# Fitting an antibody to a GNAT acetyltransferase

A tyrosine near the end of a helix, with loops close by, marks the site studied here on a GNAT-family acetyltransferase from Lactobacillales. The binder is an antibody Fv with chains VH and VL, each numbered sequentially. All structures and binding outcomes below are computed, not measured.

Target: MLGGKPLQIITKINYPISIQQFLKLYKTANFVQGKWHDDPTRLQAMLDNTQLTVSLWDGPSLIGLARCLTDFEYTCYLSEIVVHPDYRGRHLGERLIHQIRAYLGNRVSLILRADHSAIGFYSKIGLTRVNNLFRIHREA

Starting design: VH: QVQLVQSGAEVKKPGASVKVSCKAFGYTFTDYFIHWVRQAPGQGLEWVGWIVAESGLTNYAQKFQGRVTMTRDTSISTAYMELSRLRSDDTAVYYCARTDRRRIALDIWGQGTMVTVSS VL: DIQMTQSPSSVSASVGDRVTIACRASESVKNKLNWYQQRPGKAPQLLIYAASKLASGVPSRFSGSGSGTDFTLTINSLQPEDFATYYCQQNLPGQMTFGGGTKLEIK

Predicted structure:
């Protein structure tokens, strides 16, 4: 049998991402429920003001993204981490986190807010749960 | 004084591999990235890729994917670029260069290493 | 990929002249545009970063301007050591591309 080649998922650092690719991934992953996914100007501003992305590609298709806000020196906030549903169960979320840490180095803190269902995942891969986060919830 | 010192010129046959070294002096090697940039005779500059000195994470230009490997040895503050399956159009001066801590510009360059690929 | 186009490819000028070199990106690179000087037989040296900021030790006769897609390097009152090739370079992370270069020659 000629099988096809094994699935090759390519990781890219700060590779340009179009708003259409961004929206397609987030909608497919059911991540854009709510108000902000209907405002392409706002979504473009989110991409434009992002300092670090790690993206996963299956050929031309964007299938994973971690979007980070960072000064590269001290603090990194992981704003979103998204993996295409058909690609889950392959440790791709962990790959994205590991790539962020490898890019930034150990002098930069990585901070995120986890869904309750993901707390075990982040603890398992080495993040320390903290109890001193304060938030004013956005209204739009 | 801050500088990058590269290994000497290499002459190779098509199909071979070459490994160029880049030793850092006068700064904390692990705080910076090392980039590799090549220049064919009479031509412009072409980016090959970078390595994060601290972690060893690499990022290569698509043209070189599958043929280039960048490594480093933090104990001797040295970065390496290995290019395999050489062909005549790989003949170039290969430079290493450091980005600043904010990853904005290539502020320190090595002297260059001439790699000649001929049958 | 973002293409960087420099013009002119070469320019002849005399000591004391003012020279302007253009660089155009195929899409916006914001202010993430650098300029390098390469003297014959030497490694490139950083000249300008973030479109307009002079690197350490660079004479004030060099200046950079522009943002988005259109950028300019200006050299006021050329000196003999300024006859070199100049490269622009976009520094959007993950895609580093150089312009084709502009050779500045003595007239």
């Amino acid at each position: 049998m000629l099988g096809g080649k094994p699935l090759q998922i390519i990781t890219k650092i700060n590779y340009p991402i179009s708003i259409q690719q961004f929206l397609k991934l987030y909608k497919t992953a059911n991540f854009v429920q709510g108000k902000w996914h209907d405002d392409p100007t706002r979504l473009q501003a989110m991409l434009d003001n992002t300092q670090l992305t790690v993206s996963l590609w299956d050929g031309p298709s964007l299938i994973g993204l971690a979007r980070c806000l960072t000064d590269f020196e001290y603090t990194c906030y992981l704003s979103e981490i998204v993996v295409h549903p058909d690609y889950r169960g392959r440790h791709l979320g962990e790959r994205l986190i590991h790539q962020i840490r490898a890019y930034l180095g150990n002098r930069v803190s990585l901070i995120l807010r986890a869904d309750h269902s993901a707390i075990g995942f982040y603890s398992k891969i080495g993040l320390t749960r903290v109890n001193n986060l304060f938030r004013i919830h956005r209204e739009a | 004084q801050v500088q990058l010192v590269q290994s000497g010129a290499e002459v190779k046959k098509p199909g071979a591999s070459v490994k160029v070294s880049c030793k850092a002096f006068g700064y904390t090697f692990t705080d910076y990235f090392i980039h590799w940039v090549r220049q064919a005779p009479g031509q412009g500059l072409e980016w090959v890729g970078w390595i994060v000195a601290e972690s060893g994470l690499t990022n290569y230009a698509q043209k070189f994917q599958g043929r280039v490997t960048m490594t480093r040895d933090t104990s001797i503050s040295t970065a390496y670029m290995e290019l395999s399956r050489l062909r005549s159009d790989d003949t170039a001066v290969y430079y290493c260069a450091r980005t600043d801590r904010r990853r904005i510009a290539l502020d320190i360059w090595g002297q260059g290493t001439m790699v000649t690929v001929s049958s | 990929d973002i293409q960087m186009t420099q013009s002119p490819s070469s320019v002849s000028a005399s000591v004391g002249d003012r020279v302007t070199i253009a660089c155009r990106a195929s899409e916006s690179v914001k202010n993430k545009l650098n300029w390098y000087q390469q003297r014959p037989g030497k490694a490139p040296q950083l000249l300008i970063y973030a479109a307009s900021k002079l690197a350490s030790g660079v004479p004030s006769r060099f200046s950079g301007s522009g943002s988005g897609t259109d950028f300019t390097l200006t050299i006021n009152s050329l000196q003999p050591e300024d006859f070199a090739t100049y490269y622009c370079q976009q520094n959007l992370p993950g895609q580093m591309t150089f312009g084709g270069g502009t050779k500045l020659e003595i007239k």

At the start, that tyrosine, target Tyr103, is surrounded by VH Phe33, Trp50, Leu57 and Arg103.

## Trial 1

Is changing VH Leu57 to Pro and VH Arg102 to Tyr an upgrade or a downgrade for binding?

Prediction: A large downgrade, so the starting design remains the running best. In CDR-H2, Leu57 rests against target Ala102 and Tyr103, while Arg102 in CDR-H3 grazes target Phe72 and Glu73. The variant cannot be placed reliably. Proline may distort its loop, but neither substitution can be blamed alone.

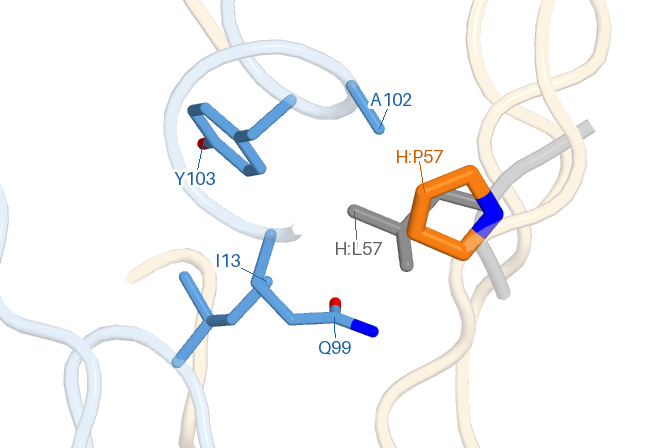
VH Leu57 to Pro near target Ala102 and Tyr103, with the old side chain gray, the new one orange and target residues blue. The close-ups each come from a single predicted structure, whose polar contacts are dashed; a bond that most other predictions lack is treated as absent in the text.

## Trial 2

If we change VH Arg103 to Trp, does binding suffer?

Prediction: No, it holds steady, and the substitution is not kept. This CDR-H3 position trades packing against target Tyr103 for a hydrogen bond to it, apparently an even exchange.

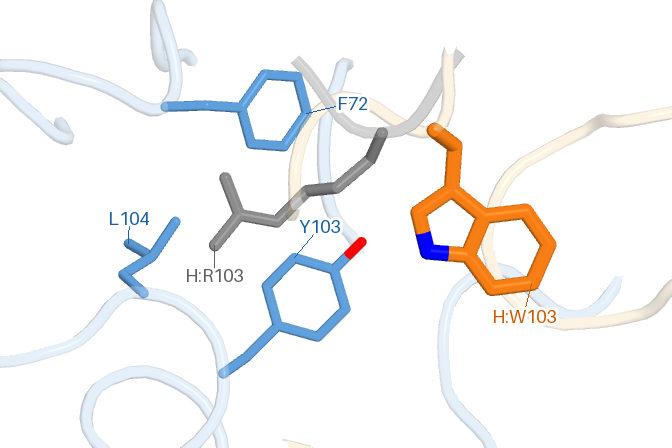
VH Arg103 to Trp beside target Phe72, Tyr103 and Leu104.

## Trial 3

Does VH Arg103 to Glu make a stronger or a weaker candidate?

Prediction: Stronger, it seems, and it becomes the running best. Glutamate hydrogen-bonds to target Tyr103. Nearby, VH Arg101 gains a backbone hydrogen bond with that tyrosine and settles against target Phe72 and Leu104. Since tryptophan also forms a hydrogen bond, the benefit may come from easing repulsion within this arginine-rich loop.

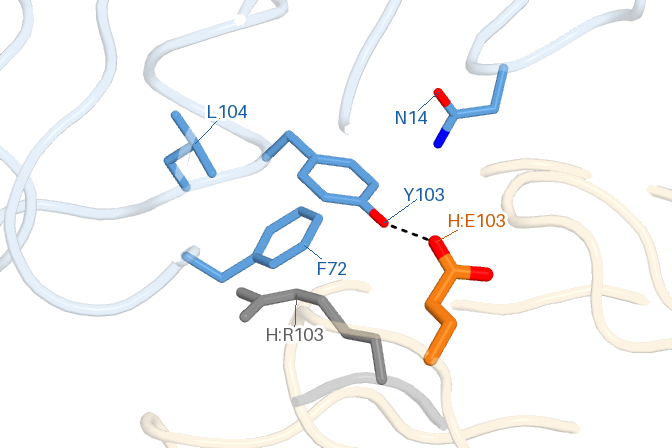
VH Arg103 to Glu with target Asn14, Phe72, Tyr103 and Leu104.

## Trial 4

True or false: VH Ser55 to Thr with VL Pro93 to Ser loosens binding.

Prediction: False; it tightens, and both substitutions carry forward. Threonine in CDR-H2 keeps serine's packing against target Ala102 and the hydrogen bond to its backbone. In CDR-L3, position 93 shifts from target Asn14 to Pro16, while VH Leu57 loses a contact with target Ile13. Either substitution could supply the gain.

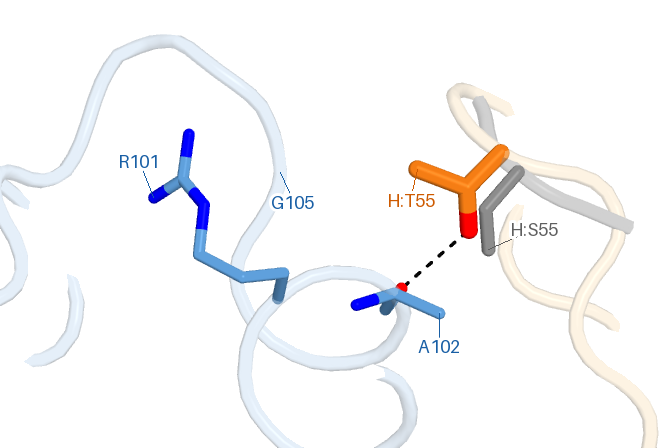
VH Ser55 to Thr beside target Ala102 and Gly105.

## Trial 5

For binding, is VH Glu54 to Tyr an upgrade or a downgrade?

Prediction: A large downgrade, so glutamate stays. This CDR-H2 residue lies against target Gly105 and hydrogen-bonds to the backbone of target Asn106. Tyrosine touches and hydrogen-bonds to Asn106 but gives up both original contacts. VH Arg101 gains a salt bridge to target Glu73 and loses its packing against Leu104. The bulky ring may disturb a close fit along the target loop.

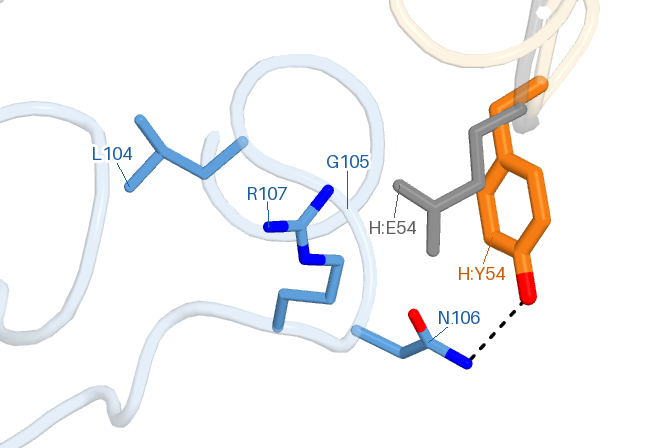
VH Glu54 to Tyr near target Gly105 and Asn106.

## Trial 6

Does binding suffer on changing VH Arg101 to Pro?

Prediction: Yes, severely, and arginine stays. It leans against target Phe72 and Leu104 and makes backbone hydrogen bonds with target Tyr103 and Leu104. Proline yields no dependable bound structure, plausibly because it lacks arginine's reach and hydrogen-bond donors.

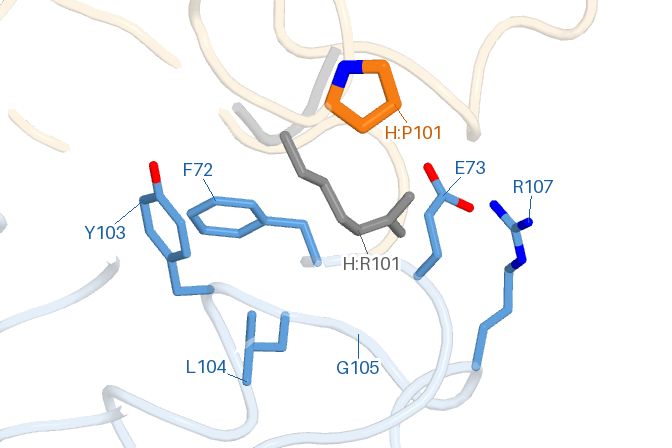
VH Arg101 to Pro among target Phe72, Tyr103, Leu104 and Arg107.

## Trial 7

Is the VH Thr55 to Leu variant a stronger or a weaker candidate?

Prediction: Weaker, it seems, so threonine stays. Leucine still touches target Ala102 but has no hydroxyl to bond with its backbone. A new hydrogen bond from VH Glu54 to target Asn106 apparently fails to compensate.

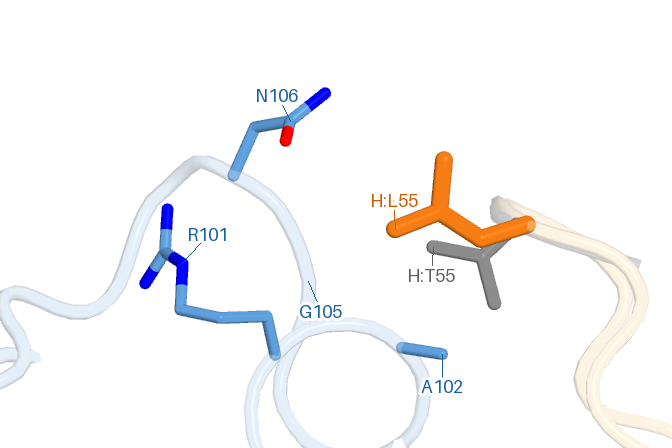
VH Thr55 to Leu beside target Ala102, Gly105 and Asn106.

## Trial 8

True or false: the VL Lys30 to Pro variant binds less tightly than the running best.

Prediction: False; binding is roughly equal, and lysine stays. This CDR-L1 position loses its salt bridge to target Asp48, and proline finds no lasting contact. The bridge may be worth little, as is common where water competes for the charges.

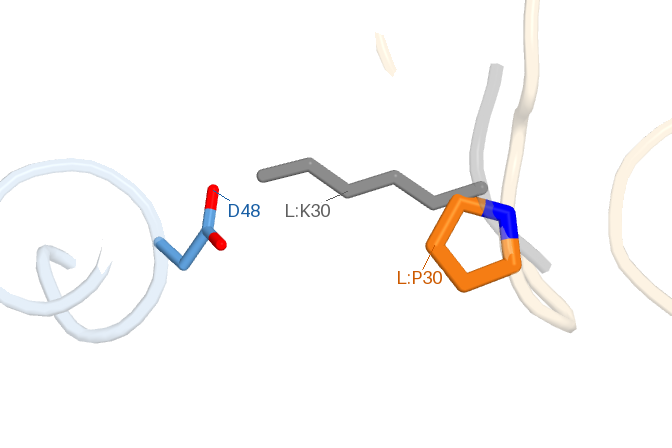
VL Lys30 to Pro opposite target Asp48.

## Trial 9

Is VH Arg101 to Asp together with VH Glu103 to Met an upgrade or a downgrade?

Prediction: A large downgrade, and neither is kept. The variant has no trustworthy placement. Aspartate may be too short to replace arginine against target Phe72 and Leu104, and methionine is poorly suited to glutamate's hydrogen bond with target Tyr103. Their effects cannot be separated here.

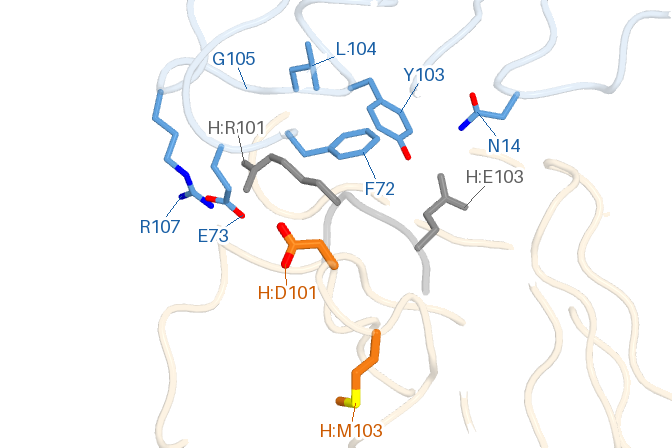
VH Arg101 to Asp and VH Glu103 to Met, overlaid on the earlier pose near target Phe72, Tyr103 and Leu104.

## Trial 10

If we change VH Leu57 to Gly, does binding suffer?

Prediction: No, it holds steady, though leucine stays. Packing against target Ala102 and Tyr103 dwindles to a faint touch on Ala102, and VH Arg101 loses contact with target Phe72. The leucine side chain seems dispensable, so its absence alone is unlikely to explain trial 1.

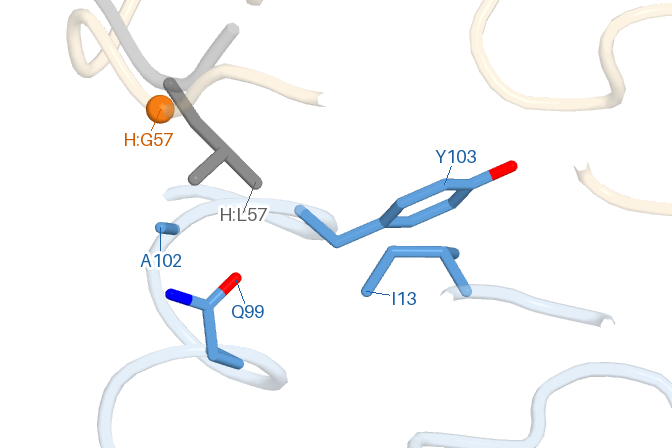
VH Leu57 to Gly near target Ala102 and Tyr103.

## Trial 11

Does VH Thr55 to Val give a stronger or a weaker candidate?

Prediction: Much weaker, it seems, and threonine stays. Valine has a similar shape but replaces the hydroxyl with a methyl, and its binding geometry is uncertain. As with leucine, this points to the hydrogen bond with the backbone of target Ala102. The contacts do not explain why valine fares worse than leucine.

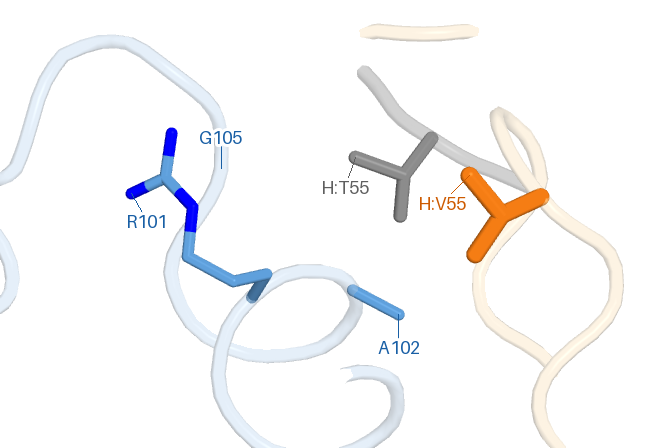
VH Thr55 to Val beside target Ala102 and Gly105.

## Trial 12

True or false: VH Arg101 to Glu weakens binding.

Prediction: True, greatly, so it is dropped. Arginine sits near the like-charged target Arg107, which might suggest reversing its charge, yet glutamate gives no reliable complex. Arginine's packing and hydrogen bonding probably outweigh the repulsion.

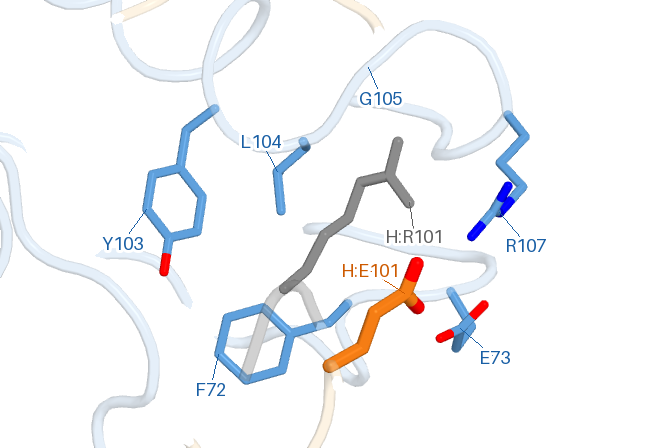
VH Arg101 to Glu, overlaid on the earlier pose near target Glu73, Leu104 and Arg107.

## Trial 13

Is VH Trp50 to Val an upgrade or a downgrade?

Prediction: A downgrade, and tryptophan stays. Its broad ring in CDR-H2 spans target Ile13 and Tyr103. Valine, presumably too small, holds neither, and VH Arg101 also loses its packing against target Leu104.

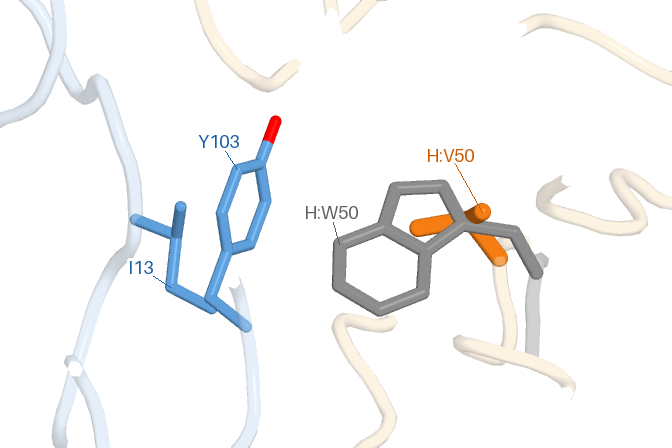
VH Trp50 to Val with target Ile13 and Tyr103.

## Trial 14

With VH Val52 to Ile and VH Arg101 to Leu, does binding suffer?

Prediction: Yes, severely, and both are dropped. Val52 in CDR-H2 only brushes target Ala102 and Tyr103, and the variant cannot be positioned with confidence. Leucine cannot supply a side-chain hydrogen bond to the backbone of target Leu104. That fits the other losses at VH position 101, although isoleucine may also contribute.

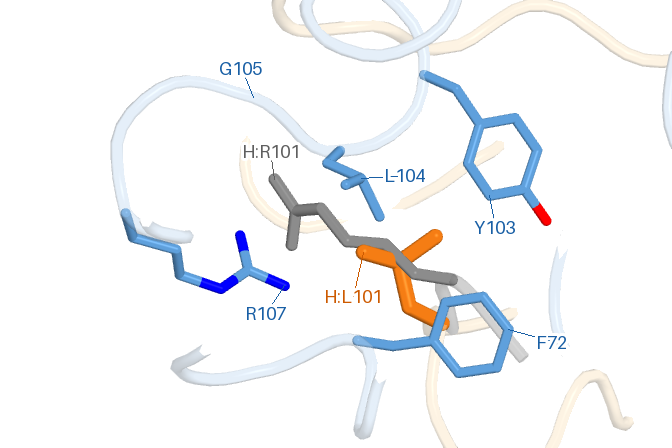
VH Arg101 to Leu among target Phe72, Tyr103 and Leu104.

## Trial 15

Does VH Asp31 to Gln make a stronger or a weaker candidate?

Prediction: Neither; it seems equivalent, and aspartate stays. In CDR-H1, a salt bridge to target Arg107 gives way to simple packing against it, while VH Leu57 regains contact with target Ile13. A negative charge appears optional here.

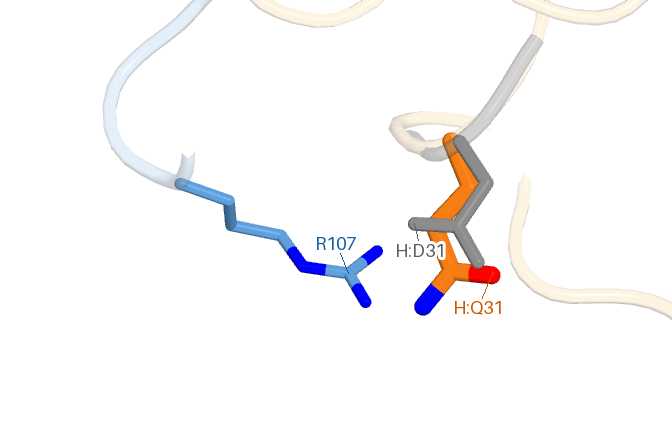
VH Asp31 to Gln opposite target Arg107.

## Trial 16

True or false: the VL Leu92 to Tyr variant binds less tightly than the running best.

Prediction: False; it binds more tightly and is kept. Leucine in CDR-L3 only skims target Asn14, whereas tyrosine lies against target Pro16. Aromatic rings pair well with proline rings, which may explain the gain.

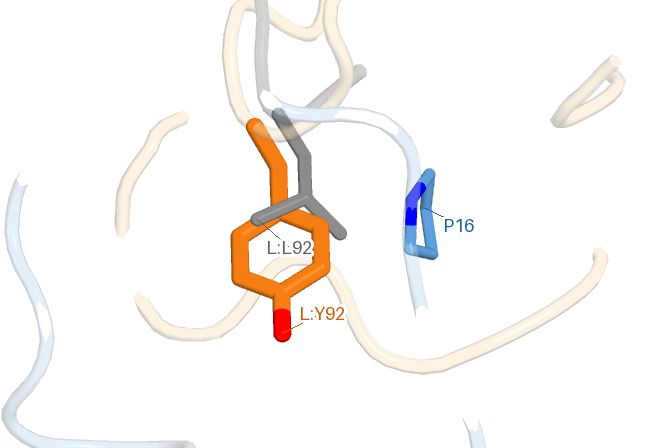
VL Leu92 to Tyr beside target Pro16.

## What the target wants

The overall best design carries VH Ser55 to Thr, VH Arg103 to Glu, VL Leu92 to Tyr and VL Pro93 to Ser. It is predicted to bind far better than the start, with moderate confidence in its interface.

Final design: VH: QVQLVQSGAEVKKPGASVKVSCKAFGYTFTDYFIHWVRQAPGQGLEWVGWIVAETGLTNYAQKFQGRVTMTRDTSISTAYMELSRLRSDDTAVYYCARTDRREIALDIWGQGTMVTVSS VL: DIQMTQSPSSVSASVGDRVTIACRASESVKNKLNWYQQRPGKAPQLLIYAASKLASGVPSRFSGSGSGTDFTLTINSLQPEDFATYYCQQNYSGQMTFGGGTKLEIK

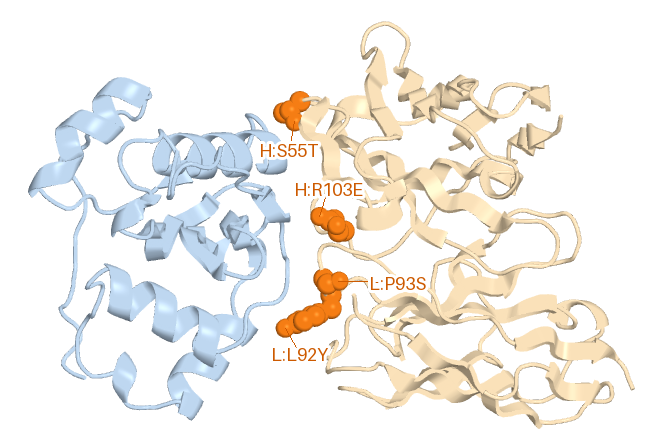
The final complex, with the target pale blue, the binder pale orange and substituted side chains as orange spheres.

The predictions favor a binder that surrounds target Tyr103 and hydrogen-bonds to the backbone where its helix ends. In VH, that means a broad aromatic at 50, glutamate at 54, a small hydroxyl-bearing side chain at 55, arginine at 101 and glutamate at 103. In VL, they favor tyrosine at 92, which joins Ser93 against target Pro16.

VH positions 31 and 57 and VL position 30 appear more forgiving. The predictions argue against shrinking VH Trp50, putting a bulky ring at VH 54, removing the hydroxyl at VH 55 or replacing VH Arg101, even though it sits near a like charge.